Scientist: Which surface of the target does this nanobody cover? The target is an acyl carrier protein from Actinomadura.

Its sequence is: MDKNHVLSIVTKLIRREAPEITAPIPPAASFEALGVDSMTVMDIVTTVENELGIQIPDDELALLSTVEVLVDLALAELPAERPSTT

The starting nanobody is: QVQLVESGGGLVQAEGSLRLSCLVSGDVFSTYAVGWYRQAPGKQREFVARITSSGETLYADSVRGRFTISKDNSKKTLYLQMGSLQPEDTAVYYCRLYSPNGYWGQGTQVTVSS

Predicted complex (target, then binder):
Amino acid sequence: MDKNHVLSIVTKLIRREAPEITAPIPPAASFEALGVDSMTVMDIVTTVENELGIQIPDDELALLSTVEVLVDLALAELPAERPSTT
Amino acid sequence: QVQLVESGGGLVQAEGSLRLSCLVSGDVFSTYAVGWYRQAPGKQREFVARITSSGETLYADSVRGRFTISKDNSKKTLYLQMGSLQPEDTAVYYCRLYSPNGYWGQGTQVTVSS
């Protein structure tokens, strides 16, 4: 799973949790600038964790500011890409 | 194989300055975010600074205004310029590549004396 794929997933989940956002979401956009409150941000994070099967450390989440940061944090928790096992 | 090698740590007096470097092997440097973490004795590792692939920077509140993160894609090197150093900045500093598998460097010791 590469960065563009994770960005696509995160963007889809942001729109699902904040359906009023209809414009393109640039990776550098802050959640504040998108009008997403902290409660909704945490809902988005939880959904990303569940969708990707990852767990982002709480100390990393305290510094979450932009869409790209969430993507980067999620990428760093993914295992190395491997061929499918059996 | 991705390897991260930190350098530039050492002993410095309070209010001093130090610059850390992290050399990242492989062609992945410009693709992923890179950042610095630190771990003081008896404490959990903490975030210091991150620079995204697009060049956006983020700092922990404890270092904002004193530390500057930068990178040079042509040299595959991440930098941390540390100024106004205080004893509480004493830690092992680690670089991190925000790629799958979560690569980390071996760490470089920074010691700030009062």

Colleague: It covers a mostly helical, acidic face, where target Glu60, Glu68, Asp72 and Glu77 lie among nonpolar residues such as Leu63, Leu75 and Ala76. Numbering runs sequentially along each chain, with no antibody scheme. Every structure and every effect on binding here comes from computational prediction, not measurement.

Scientist: What does Thr31Val do in CDR1?

Colleague: Predicted binding is unchanged. Threonine and valine both only graze target Lys3, so the hydroxyl seems dispensable. The starting design remains the incumbent, the best so far, on which each candidate is built.

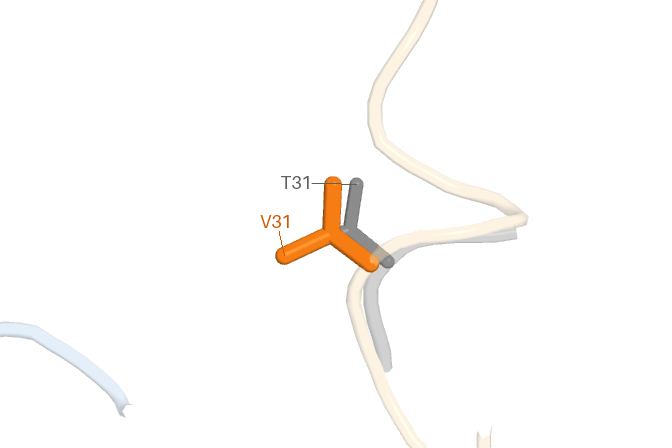
Thr31Val, with no target residue near enough to draw; close-ups show the old side chain gray, the new one orange and target residues blue. Each close-up shows one of several predicted models, with close polar atoms joined by dashes; the text counts only contacts that most of the models share.

Scientist: And Tyr98His in CDR3?

Colleague: It ranks far worse. Tyrosine rests against target Asp72 and Ala76, whereas the histidine candidate cannot be placed reliably. A smaller, more polar ring may cover that patch too poorly.

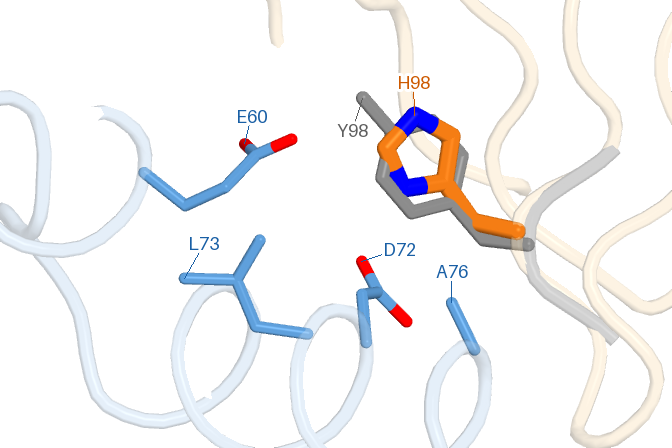
Tyr98His, overlaid on the earlier pose, with target Glu60, Asp72, Leu73 and Ala76.

Scientist: What about Thr31Tyr?

Colleague: It ranks level with the incumbent. Tyrosine lies against target Lys3 and hydrogen-bonds to it through the backbone, while binder Thr52 gains a hydrogen bond to target Glu68. These extra contacts bring no evident benefit.

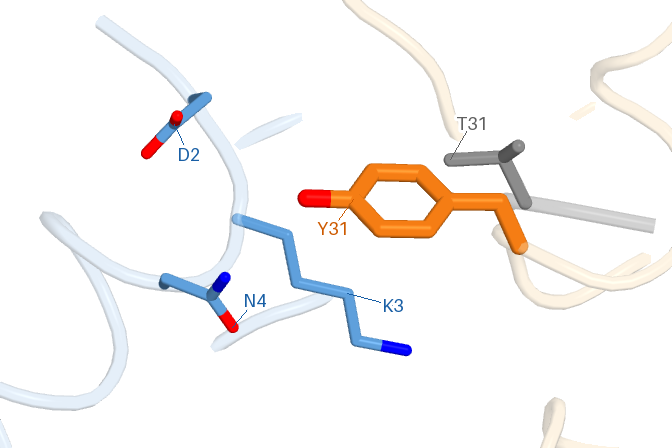
Thr31Tyr beside target Asp2, Lys3 and Asn4.

Scientist: How does Val34Leu/Asn101Gly fare?

Colleague: Predicted binding is improved, and this becomes the incumbent. Neither residue at CDR1 position 34 keeps a consistent target contact. In CDR3, glycine preserves the main-chain hydrogen bond with target Leu78 but gives up asparagine's contact with Ala80. The contacts don't explain the gain, and neither substitution can take the credit alone.

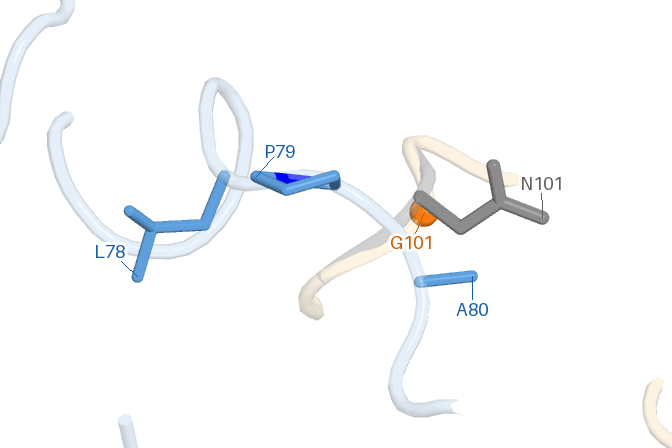
Asn101Gly beside target Leu78, Pro79 and Ala80.

Scientist: What happens with Arg50Tyr in CDR2?

Colleague: The ranking holds steady, so arginine stays. Its salt bridge to target Glu60 gives way to tyrosine packing against Val69 and Asp72, with a hydrogen bond to the latter. Hydrogen bonds from binder Thr31 to target Lys3 and binder Ser54 to target Glu68 disappear, so gains and losses may cancel.

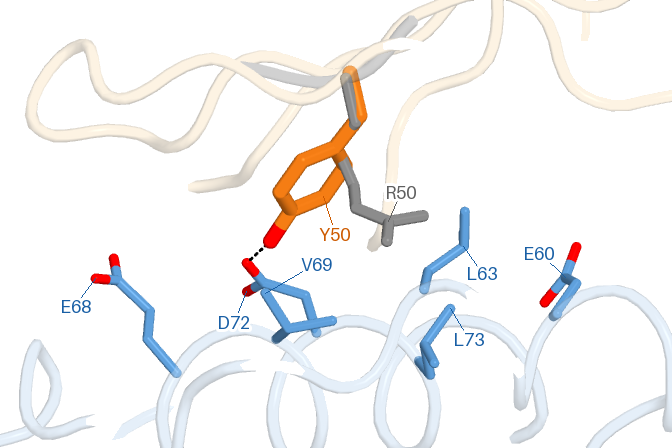
Arg50Tyr among target residues including Glu60, Val69 and Asp72.

Scientist: And Thr52His/Arg96Trp?

Colleague: That pair scores far below the incumbent, with no dependable binding arrangement. In the incumbent, CDR2's Thr52 only skims target Glu68, Val69 and Asp72, while CDR3's Arg96 forms salt bridges with target Glu60 and Glu77. Lost charge or added bulk could be responsible, but the two substitutions aren't separated.

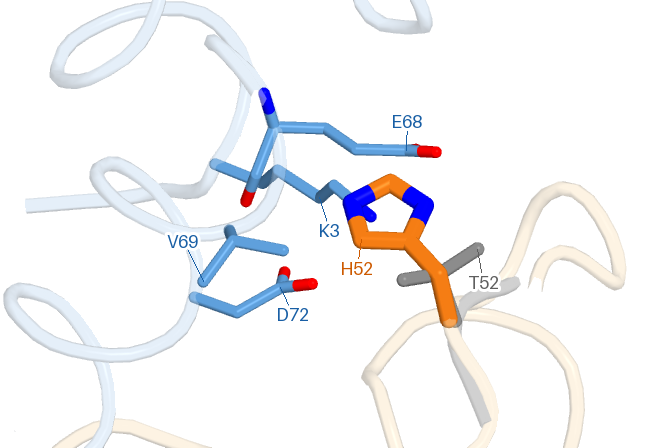
Thr52His, overlaid on the earlier pose, with target Lys3, Glu68, Val69 and Asp72.

Scientist: What does Ala33Met do in CDR1?

Colleague: It is predicted to stabilize the complex and is carried forward. Alanine contacts only target Asp72; methionine also reaches Val69 and Leu73, and its backbone hydrogen-bonds to Asp72. The long, flexible side chain probably covers nonpolar surface beyond alanine's reach. Elsewhere, binder Glu56 gains a hydrogen bond to target Ser65, while binder Tyr37 and Pro100 lose packing against target Glu60 and Leu78, respectively.

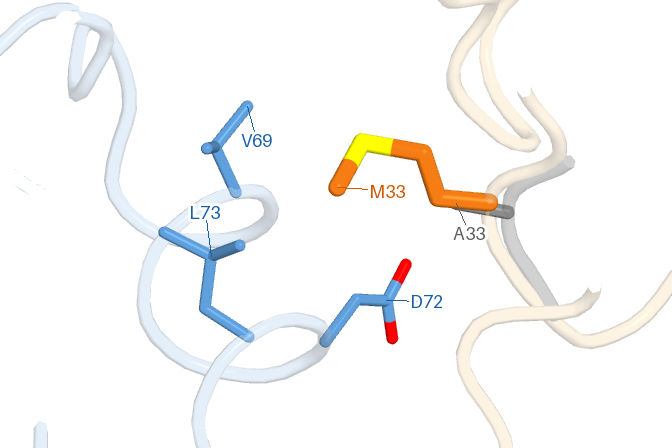
Ala33Met with target Val69, Asp72 and Leu73.

Scientist: How about Glu56Thr/Leu58Tyr in CDR2?

Colleague: The modelled interface deteriorates. Threonine loses the hydrogen bond to target Ser65 and merely brushes Glu68, while tyrosine leans on target Val69 instead of leucine's partner, Leu63. Either change could carry the cost.

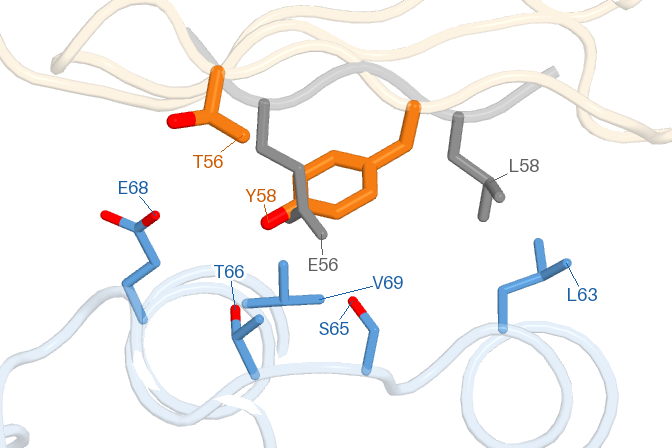
Glu56Thr/Leu58Tyr with target Leu63, Ser65, Thr66, Glu68 and Val69.

Scientist: And Tyr98Trp?

Colleague: It scores above the incumbent and replaces it. Tyrosine by now contacts target Asp72, Leu73 and Ala76. Tryptophan keeps those, extends to Leu63 and Glu60, and hydrogen-bonds to Glu60. The indole seems to suit this mixed patch, offering a broad face for packing and an NH for the carboxylate.

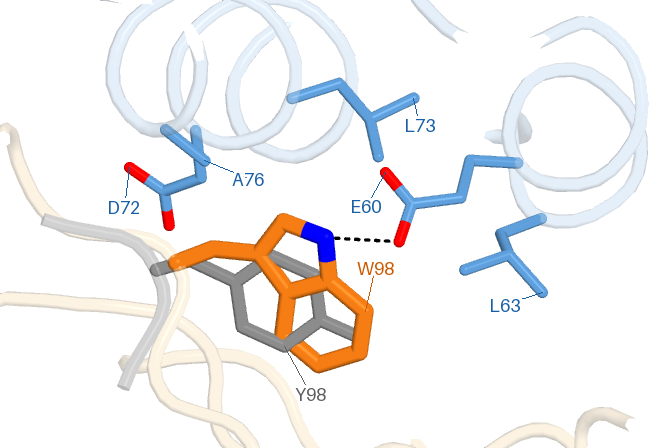
Tyr98Trp with target Glu60, Leu63, Asp72, Leu73 and Ala76.

Scientist: What comes of Met33Thr/Ser53Arg?

Colleague: Predicted binding is sharply reduced. Threonine adds a hydrogen bond to target Asp72 but no longer reaches Val69 or Leu73. In CDR2, arginine forfeits serine's hydrogen bond to target Glu68 and sits near the equally positive target Lys3. Binder Trp98 also loses its hold on target Glu60. Both lost packing and charge repulsion may contribute.

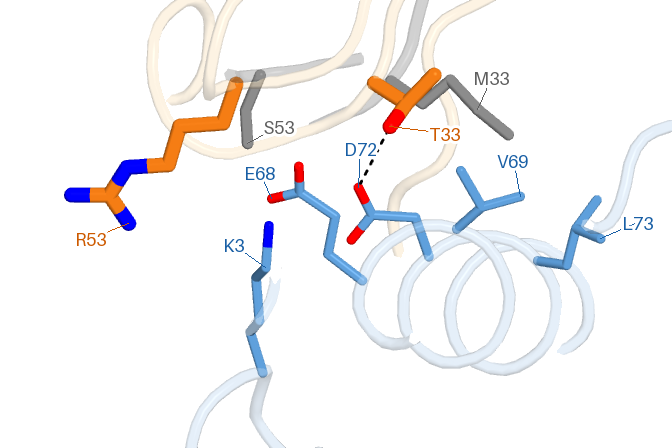
Met33Thr/Ser53Arg with target Lys3, Glu68, Val69, Asp72 and Leu73.

Scientist: What about Thr31Glu?

Colleague: It scores about the same, and threonine stays. The backbone hydrogen bond to target Lys3 persists, but no salt bridge appears despite the opposite charges.

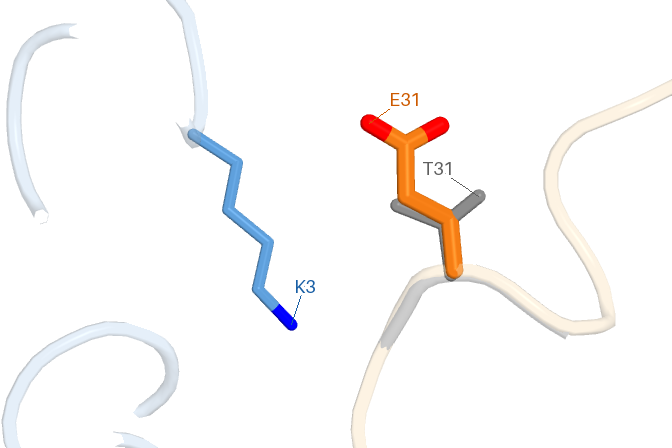
Thr31Glu beside target Lys3.

Scientist: And Ser99Val in CDR3?

Colleague: This candidate ranks worse. Both side chains make only glancing contact with target Leu75 and Ala76, but their neighbours change. Binder Pro100 gains contact with target Leu78, while binder Arg96 loses its salt bridge to target Glu77 and binder Trp98 its packing against target Glu60. Branched valine may shift the loop.

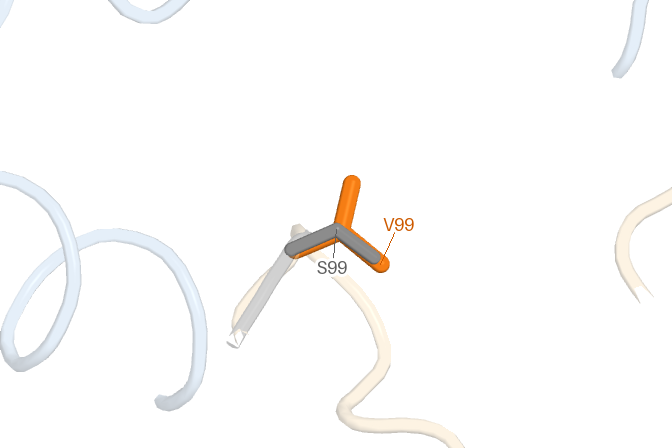
Ser99Val, with no target residue near enough to draw.

Scientist: How does Arg96Lys compare?

Colleague: Predicted binding is unchanged, so the incumbent stands. Lysine keeps the salt bridge to target Glu60 and drops the one to Glu77, suggesting that a positive charge paired with Glu60 is sufficient here.

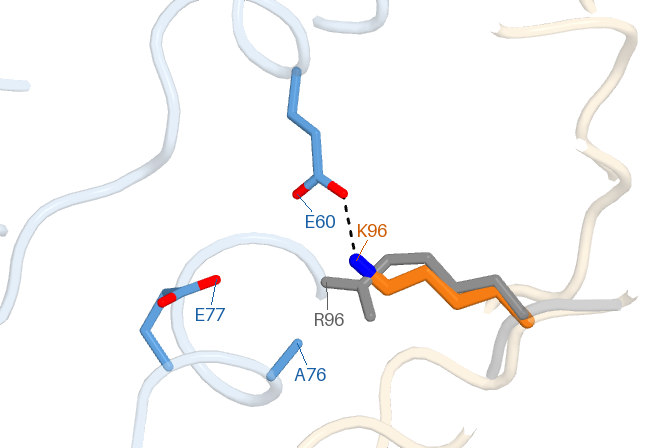
Arg96Lys with target Glu60, Ala76 and Glu77.

Scientist: What does Trp98Leu do?

Colleague: It is predicted to destabilize the complex. Leucine still meets target Asp72, Leu73 and Ala76, but loses Leu63 and Glu60, including the hydrogen bond. Alongside tyrosine and histidine, it suggests that this site rewards reach, beyond simply being nonpolar or aromatic.

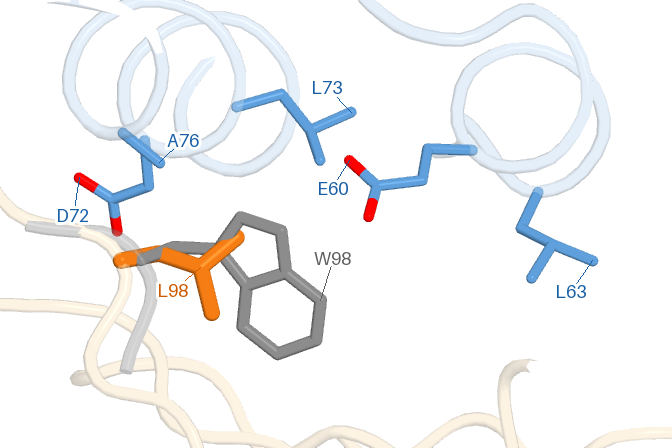
Trp98Leu with target Glu60, Leu63, Asp72, Leu73 and Ala76.

Scientist: And Gly101Ile?

Colleague: Predicted binding is reduced. Isoleucine touches target Ala80, but the main-chain hydrogen bond with Leu78 is gone. Binder Arg96 also loses its bridge to target Glu77, and binder Trp98 its packing against target Glu60. Branching next to the backbone may distort CDR3.

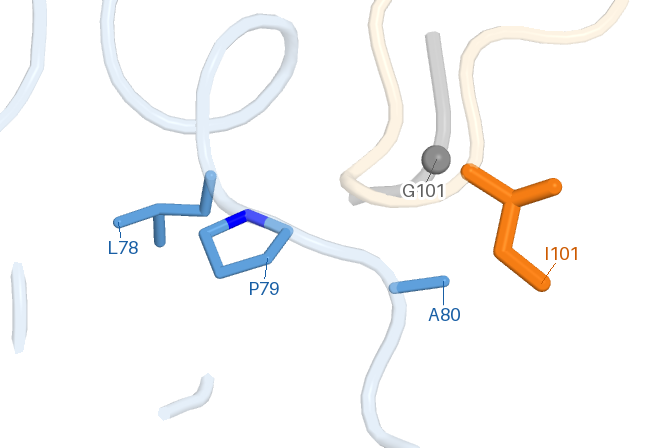
Gly101Ile beside target Leu78, Pro79 and Ala80.

Scientist: What about Gly101Asn, restoring the starting residue?

Colleague: It ranks alongside the incumbent, which keeps glycine. Asparagine retains the main-chain bond with target Leu78, rests against Ala80 and hydrogen-bonds to its backbone; binder Pro100 also meets target Ala80. Glycine thus seems unnecessary in this background. That hints that Val34Leu mattered in the earlier pair, though no candidate tests it alone.

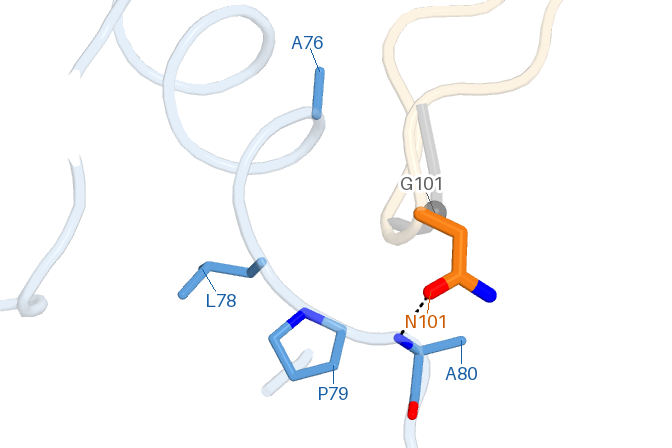
Gly101Asn with target Ala76, Leu78, Pro79 and Ala80.

Scientist: And Thr31Ile?

Colleague: The modelled interface neither improves nor deteriorates, so threonine remains. Isoleucine keeps the hydrogen bond to target Lys3. That bond uses the binder's backbone, which may be why the side chain here matters so little.

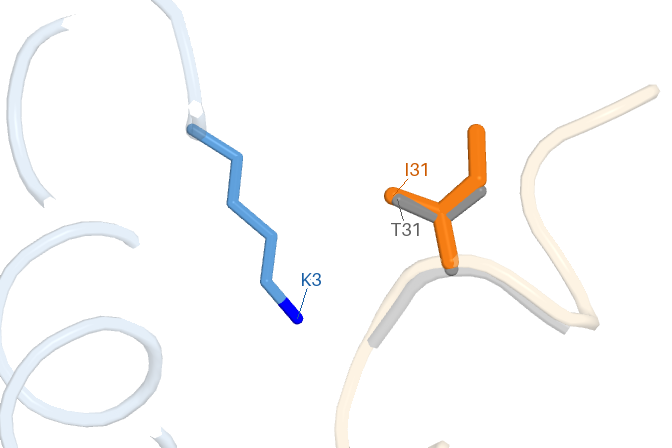
Thr31Ile beside target Lys3.

Scientist: Which design ranks best overall?

Colleague: The one carrying Ala33Met/Val34Leu/Tyr98Trp/Asn101Gly. It ranks far better than the start, and its interface is predicted with confidence.

Its sequence is: QVQLVESGGGLVQAEGSLRLSCLVSGDVFSTYMLGWYRQAPGKQREFVARITSSGETLYADSVRGRFTISKDNSKKTLYLQMGSLQPEDTAVYYCRLWSPGGYWGQGTQVTVSS

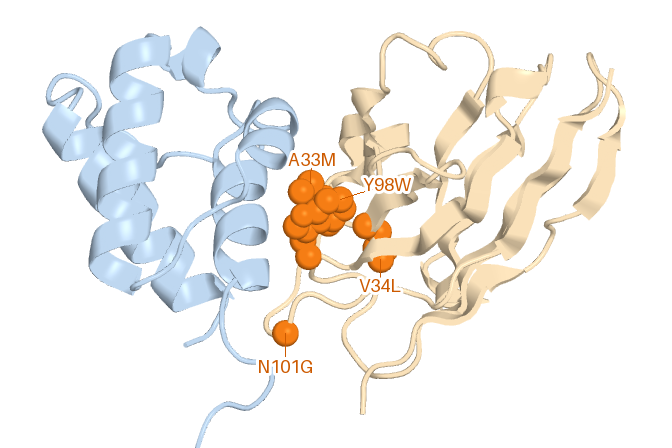
The final complex, with the target pale blue, the binder pale orange and side chains that differ from the start as orange spheres.

Scientist: So what does this target want from a binder?

Colleague: The predictions favor side chains that reach the nonpolar surface between the target's acids. Binder Met33 covers target Val69 and Leu73, while binder Trp98 spans target Leu63, Leu73 and Ala76 and hydrogen-bonds to Glu60. At binder position 96, either arginine or lysine supplies a positive partner for that same glutamate.

Around this center, the binder's small polar Thr52, Ser53 and Ser54 hydrogen-bond to target Glu68, its Arg50 and Glu56 to target Ser65, and its Tyr37 to target Glu60. Binder Phe47 and Leu58 cover target Leu63. Glycine or asparagine at binder position 101 preserves the main-chain link to target Leu78, and binder position 31 tolerates every side chain tried.

The predictions disfavor smaller replacements for the binder's Trp98, and branched residues such as valine at 99 or isoleucine at 101. Less certainly, because the substitutions come in pairs, they argue against shortening Met33, placing positive charge near target Lys3, adding bulky rings at binder positions 52 and 96, or disturbing the contacts of binder Glu56 and Leu58.